User: The target is an antibiotic biosynthesis monooxygenase from Bacteroidota, possibly a single domain of it, and the design is a 64-residue minibinder.

Target sequence: MDNQNKFTIIYSFKIFDNKDIEFIQCWKELTELIYKFEGSYGSKLHKVNDNLFIAYAQWPNKDVFNQSGNNLPKTANSLRQKMRECCVEIKKEFEMNSIVIDLLSDKQYNDI

Starting binder: NREIEQRLERIKLVTEIMGYDDEAMAQAADKAMTKEENGEITAEELIEELRAILEKLKAKAAQQ

Computed backbone of the complex, before any changes:
Amino acid sequence: MDNQNKFTIIYSFKIFDNKDIEFIQCWKELTELIYKFEGSYGSKLHKVNDNLFIAYAQWPNKDVFNQSGNNLPKTANSLRQKMRECCVEIKKEFEMNSIVIDLLSDKQYNDI
Amino acid sequence: NREIEQRLERIKLVTEIMGYDDEAMAQAADKAMTKEENGEITAEELIEELRAILEKLKAKAAQQ
Repeated sequence: MDNQNKFTIIYSFKIFDNKDIEFIQCWKELTELIYKFEGSYGSKLHKVNDNLFIAYAQWPNKDVFNQSGNNLPKTANSLRQKMRECCVEIKKEFEMNSIVIDLLSDKQYNDI
Repeated sequence: NREIEQRLERIKLVTEIMGYDDEAMAQAADKAMTKEENGEITAEELIEELRAILEKLKAKAAQQ
């Protein structure tokens, strides 16, 4: 019986022209509040181009994720609204289960 | 195009809804938008939900 360690999600964000900088700031601030108050394991944001971003988010399990939004302070409401105004579309592309294989490094092999 | 017009209509409706400063209806709009983002409803269905919320707010304001 395999033990699932993390529930993970890929989001895509299609951004209106010239809204990428505001989007990034709103996304960052909102994500910090979600981490602080909703029990997430955080998220990473990736830029494809000025009009498309992808986020990878981690949660302890799907139940904690499904309960999110209930514990955020009121300031999160305006951040979410501003972030949504930057976006043509926000889409949850994938829900995934971590298989506990992480081979990332911040150094090239020969620089260890 | 039609998709862009639909997305701009979302913003217009949400801006009007938030202008009423009604926390319960703002929360309902937030939840509707989350459902669309999660693929539970379509963009067209979201617009219909937002319009319904706005009509409730207008009716409530007219009674006061």

Where do they meet?

Advisor: The target site combines a helix (R80, Q81, R84, E85), strand residues (K14 and V88 through K92) and the loop residues F16 and C87. The binder's first helix lies against target F16, E85 and V88, while its second gathers around target R84 and reaches K92. All structures and binding effects here come from computation, not measurement.

User: Each step makes swaps in the binder's parent sequence, the best design so far. What does T15R+Q27D do?

Advisor: It is predicted to improve binding greatly, and becomes the parent sequence. Binder T15 only grazes target E85, whereas the longer, positive arginine forms a salt bridge with it. Position 27 has no steady target contact either way, so the bridge is the likely cause, though the swaps are not tested separately.

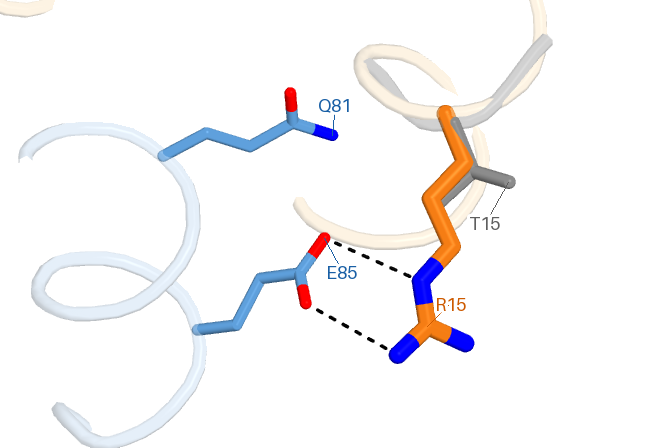
T15R near target Q81 and E85, with the old side chain gray, the new one orange and target residues blue. Only one of the repeated predictions is pictured each time, with dashes for its possible hydrogen bonds; a bond that most other predictions lack is treated as absent in the text.

User: And I11V+D30N+E37P?

Advisor: This ranks far lower, and no reliable pose emerges. In the parent, binder I11 rests on target F16 and E85, while D30 and E37 form salt bridges with target R84. The swaps shorten the first and neutralize both acids. Proline also lacks the amide hydrogen that may serve E37's backbone bond with target K92.

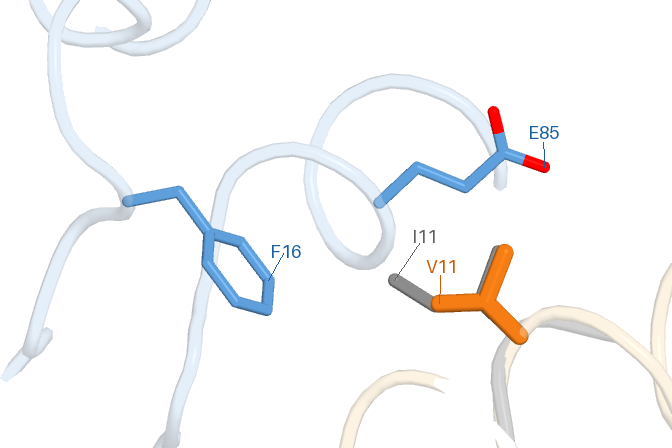
I11V laid onto the parent's pose, with target F16 and E85.

User: What about I11E+E37R?

Advisor: The pair is predicted to be strongly deleterious. The binder cannot be placed with confidence, but the parent suggests why: E11 would put an acid beside target F16 and E85, and R37 would face target R84 with a like charge.

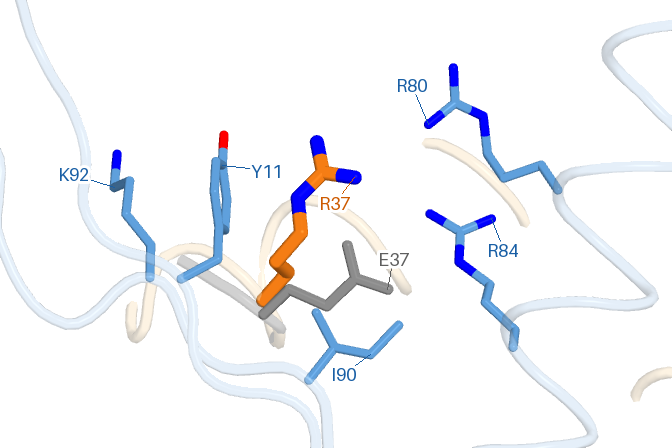
E37R laid onto the parent's pose, with target Y11, R80, R84, I90 and K92.

User: How does L8Q+R15Y+M18L fare?

Advisor: It ranks much lower, with its position on the target uncertain. Glutamine makes the binder's contact with target F16 polar, and tyrosine cannot keep the salt bridge to target E85. Binder M18 only brushes target Q81, so its swap seems the least likely culprit.

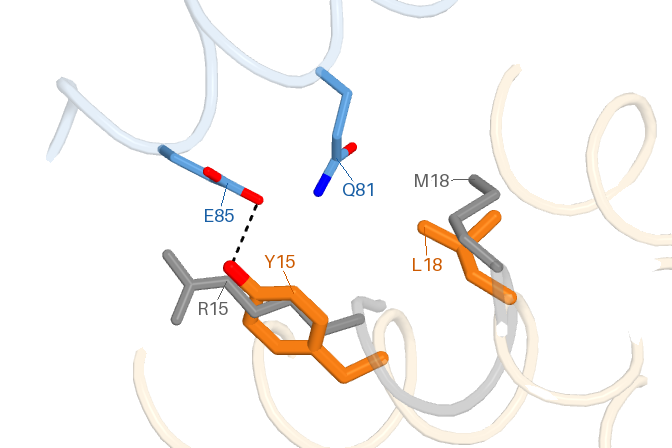
R15Y and M18L, with target Q81 and E85.

User: What happens with R7I+I11V+E36S?

Advisor: Binding is predicted to be badly impaired. Binder I7 still touches target V88 but loses arginine's hydrogen bond to that backbone and its salt bridge with target E89. S36 gives up a faint contact with target I90. The shorter V11 no longer holds target F16 or E85, and binder L8 leaves F16 too, so poorer hydrophobic coverage may matter.

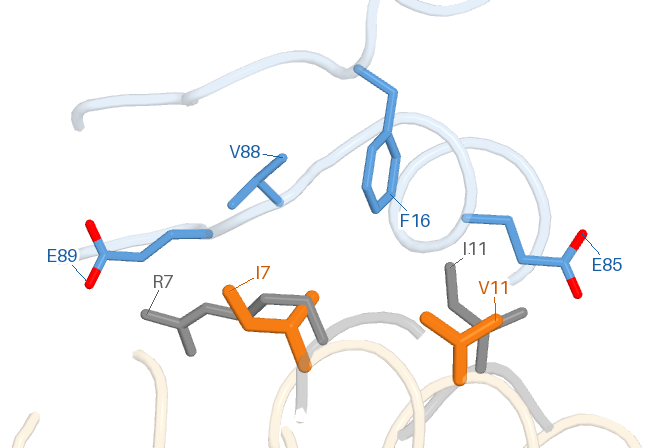
R7I and I11V, with target F16, E85, V88 and E89.

User: And R7N+M18E?

Advisor: This ranks far below the parent. Binder N7 keeps the contacts with target V88 but loses E89, and E18 remains at the fringe of target Q81. Binder E3 even gains a salt bridge with target K14 and contact with V88. These changes don't readily explain so large a drop.

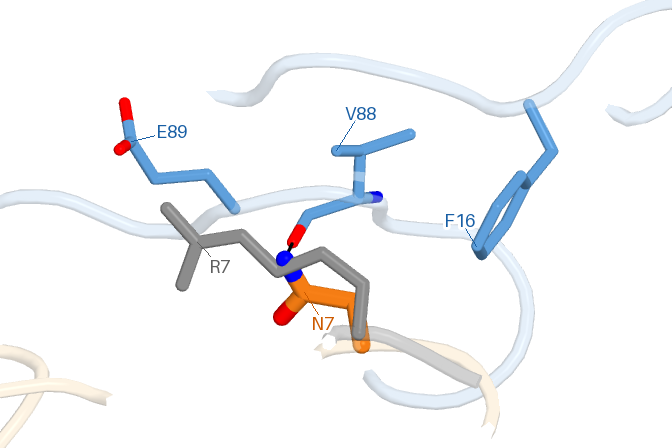
R7N, with target F16, V88 and E89.

User: What does E37W+N38Q do?

Advisor: It is predicted to be highly deleterious, and leaves no trustworthy pose. Binder E37 pairs with target R84, lies against I90 and bonds to the K92 backbone, while N38 leans on K92. Bulky, uncharged tryptophan cannot supply the salt bridge and may crowd this spot.

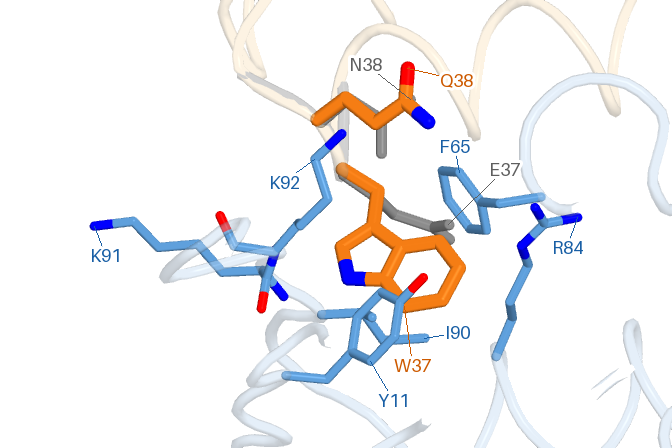
E37W and N38Q laid onto the parent's pose, with target Y11, F65, R84, I90, K91 and K92.

User: How about I11R+T34D+E37W?

Advisor: The design ranks far lower, without a dependable binding mode. Arginine replaces the binder's hydrophobic contact with target F16, and both the T34 hydrogen bond and the E37 salt bridge to target R84 are disturbed. Any of these could contribute.

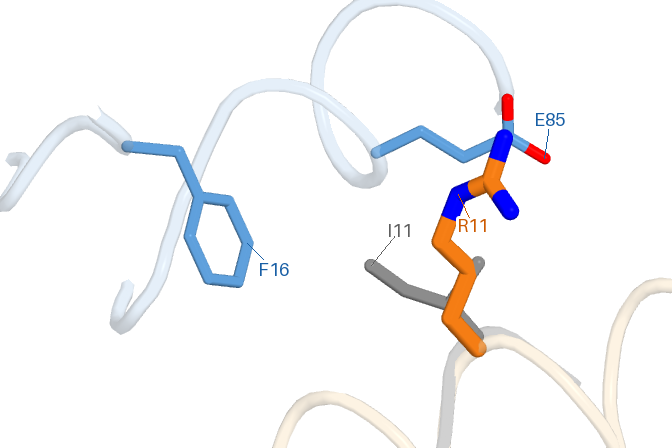
I11R laid onto the parent's pose, with target F16 and E85.

User: What comes of L8H+M18R+M33F?

Advisor: These are predicted to impair binding severely. Binder H8 and F33 keep their predecessors' partners, target F16 and R84, and R18 skims target N77 and Q81. Elsewhere, binder R7 trades its bonds with target V88 and E89 for the R84 backbone, which binder R10 releases. The new side chains may fit less well despite staying in contact.

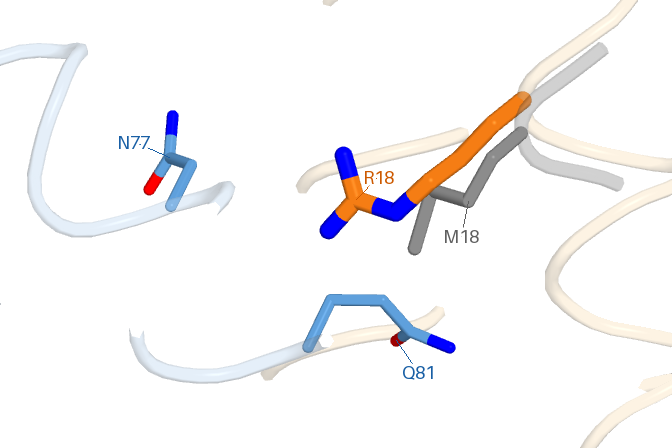
M18R, with target N77 and Q81.

User: And M18E+D30A?

Advisor: It ranks much lower. Binder D30 forms salt bridges with target R80 and R84, whereas small, neutral alanine scarcely reaches R84. That loss is a plausible cause, but E18, though still marginal at target Q81, also appears in an earlier low-ranking step and may share the blame.

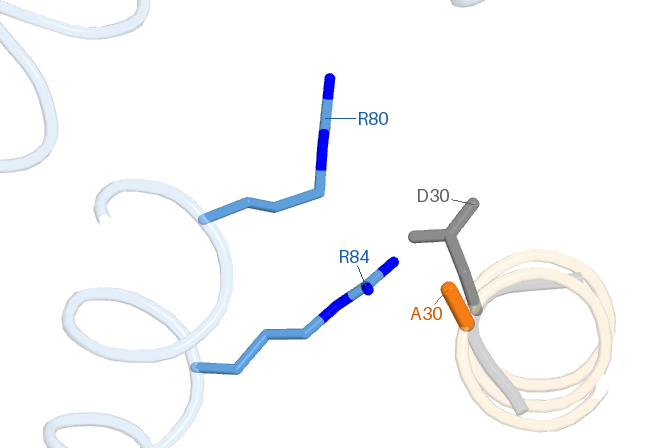
D30A, with target R80 and R84.

User: What about R7Q+M18L+G19E?

Advisor: This is predicted to be beneficial, and becomes the parent sequence. Binder L18 settles against target Q81, which methionine only brushed. Q7 keeps contact with target V88, and binder E3 joins it there. Arginine's backbone hydrogen bond and E89 salt bridge vanish, so they appear dispensable here. E19 has no steady target contact, though replacing glycine may stabilize the helix. No single swap can be credited.

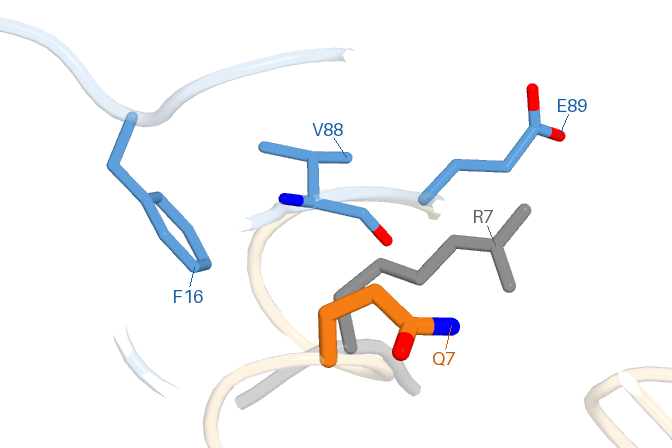
R7Q, with target F16, V88 and E89.

User: How does I11G+R15K+L18P do?

Advisor: It ranks far below the new parent. Binder G11 hardly reaches target F16, K15 loses the salt bridge with target E85, and binder I4 comes away from target F16 and V88. P18 still meets target Q81, but proline and glycine both tend to destabilize a helix.

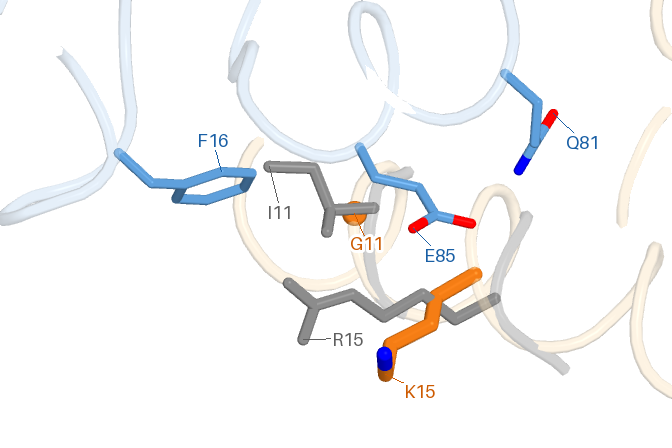
R15K and I11G, with the old binder laid onto the new pose, near target F16, Q81 and E85.

User: And Q7M+R10M+E36R?

Advisor: Binding is predicted to be greatly impaired. Binder R10 hydrogen-bonds to the backbone of target R84 and C87, which methionine's side chain cannot do. M7 spreads over target R84, C87 and V88, apparently without compensating. Binder I11 also loses target F16, and R36 has no steady partner.

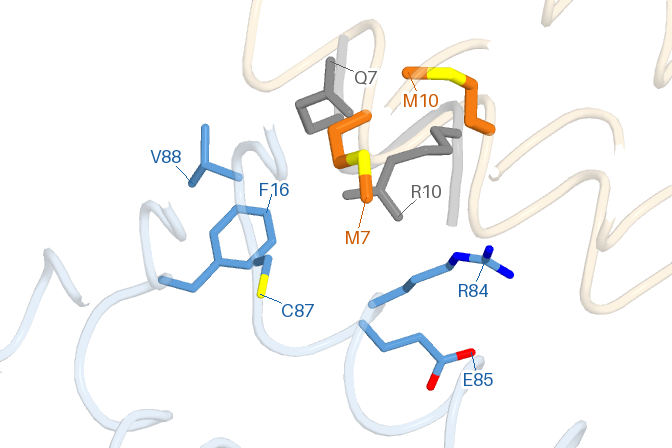
Q7M and R10M, with target F16, R84, E85, C87 and V88.

User: What does M33D+T34W do?

Advisor: It ranks far lower, and the pose shifts. Binder D33 still touches target R84, but W34 loses threonine's hydrogen bond to it and only skims target F65, N66 and S68. Binder Q7 takes over R10's backbone bonds, and I11 leaves target F16. Tryptophan's bulk may push the binder out of register.

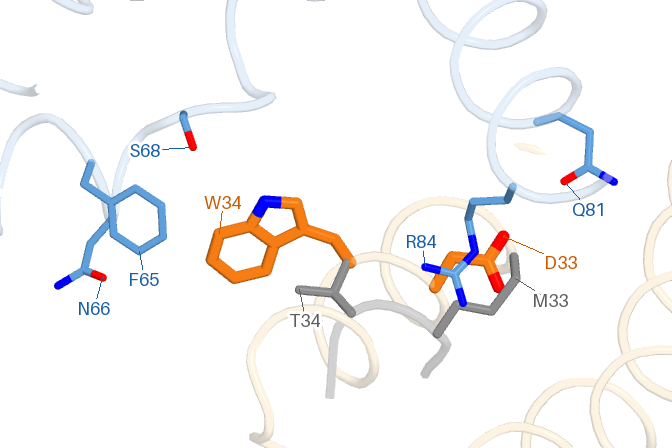
T34W and M33D, with target F65, N66, S68, Q81 and R84.

User: What about I4N+L8I+I11F?

Advisor: The set is predicted to be strongly deleterious. Binder N4 keeps target F16 but loses V88, and I8 loses F16. The larger F11 adds contact with target R84, yet binder R10's backbone bonds and L18's contact with target Q81 disappear. Shape seems to matter here as well as hydrophobicity.

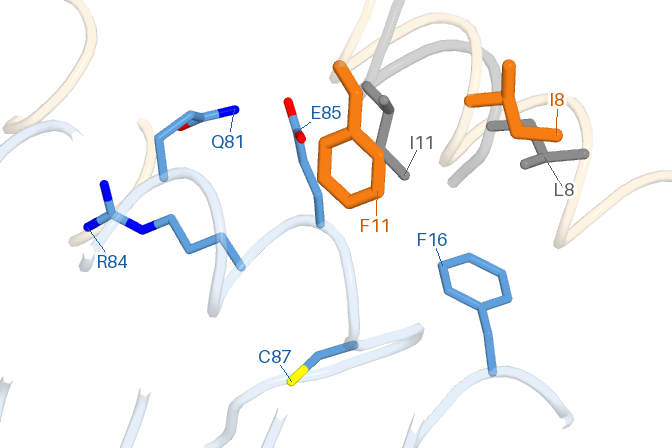
I11F and L8I, with target F16, Q81, R84, E85 and C87.

User: And I4Q+Q7N?

Advisor: This ranks lower. Binder Q4 gives up isoleucine's hold on target F16 and V88. N7 touches both, but binder L8 loses F16 and E3 loses V88. Polar amides are probably poor substitutes for hydrocarbon on this patch.

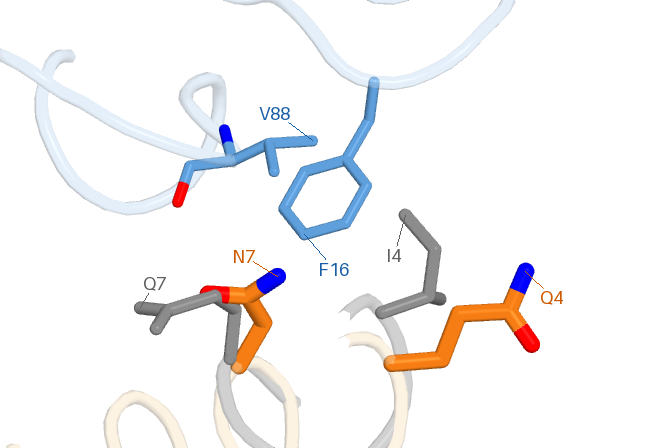
Q7N and I4Q, with target F16 and V88.

User: How does L8E+D30E+M33R fare?

Advisor: It is predicted to impair binding greatly. Binder E30 bridges target R80 and R84, where this parent's D30 bridges only R84. However, R33 brings a positive charge next to R84, E8 all but leaves target F16, and binder R10 cedes its backbone bonds to Q7. These costs probably outweigh the added bridge.

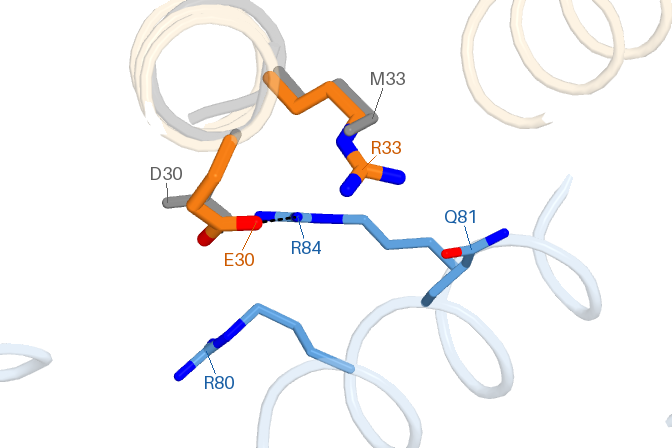
D30E and M33R, with target R80, Q81 and R84.

User: What happens with R10Q+E36D+E37P?

Advisor: The design ranks far lower, with no convincing placement. Binder E36 is peripheral, so likelier causes are the loss of R10's reach to the target backbone and of E37's salt bridge with target R84. Proline may also distort the second helix.

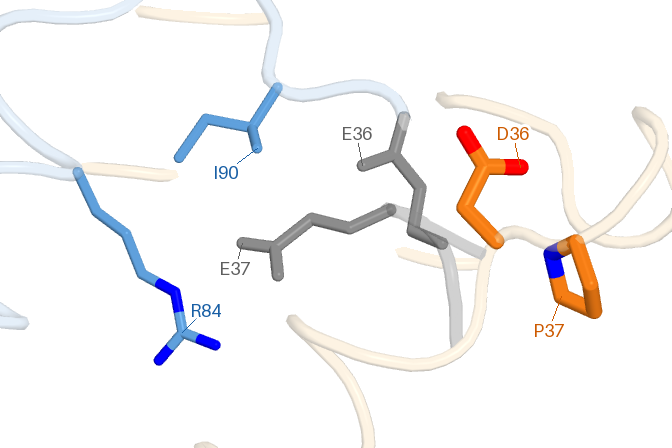
E37P and E36D laid onto the parent's pose, with target R84 and I90.

User: And E3R+I11P+E37Q?

Advisor: This is predicted to be highly deleterious, and the pose is unresolved. Binder R3 could relieve E3's like-charge approach to target E89, but P11 puts a helix breaker at the contact with target F16. Q37 keeps glutamate's shape without the charge that pairs with target R84.

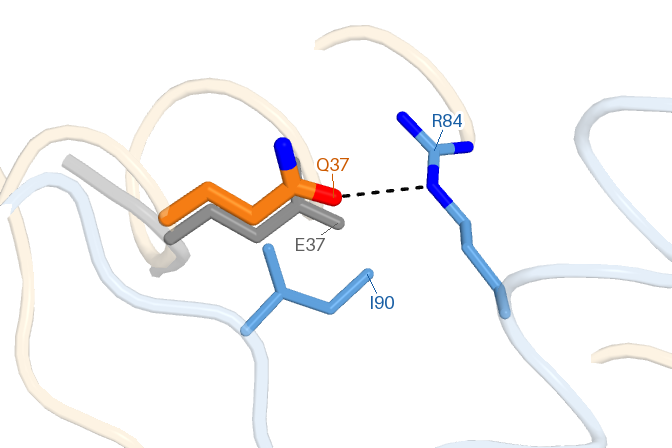
E37Q, with target R84 and I90.

User: Which design is best overall, and what does this target want?

Advisor: The best carries T15R+Q27D and R7Q+M18L+G19E. It ranks far higher than the start, and its predicted interface is confident.

Final binder: NREIEQQLERIKLVREILEYDDEAMADAADKAMTKEENGEITAEELIEELRAILEKLKAKAAQQ

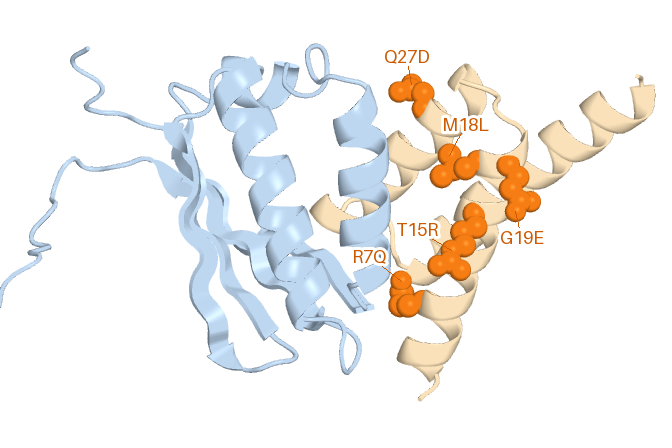
The whole final complex, with the target pale blue, the binder pale orange and side chains that differ from the start as orange spheres.

Every step combines swaps, so lessons about single positions are inferences. On the binder's first helix, the predictions favor aliphatic I4, L8 and I11 around target F16, with I4 also covering V88. They favor arginine at 10 for the target's R84 and C87 backbone, arginine at 15 for target E85, and leucine at 18 against target Q81. Glutamine serves at 7, with no salt bridge to target E89.

On the second helix, they favor surrounding target R84 with acids at 30 and 37, methionine at 33 and a small hydrogen-bonding threonine at 34. Binder E37 and N38 extend the interface to target K92, and every design that replaces E37 lacks a reliable pose.

The predictions disfavor charged or polar replacements around target F16, resizing binder I11, positive or bulky side chains beside target R84, and proline within the contacting helices.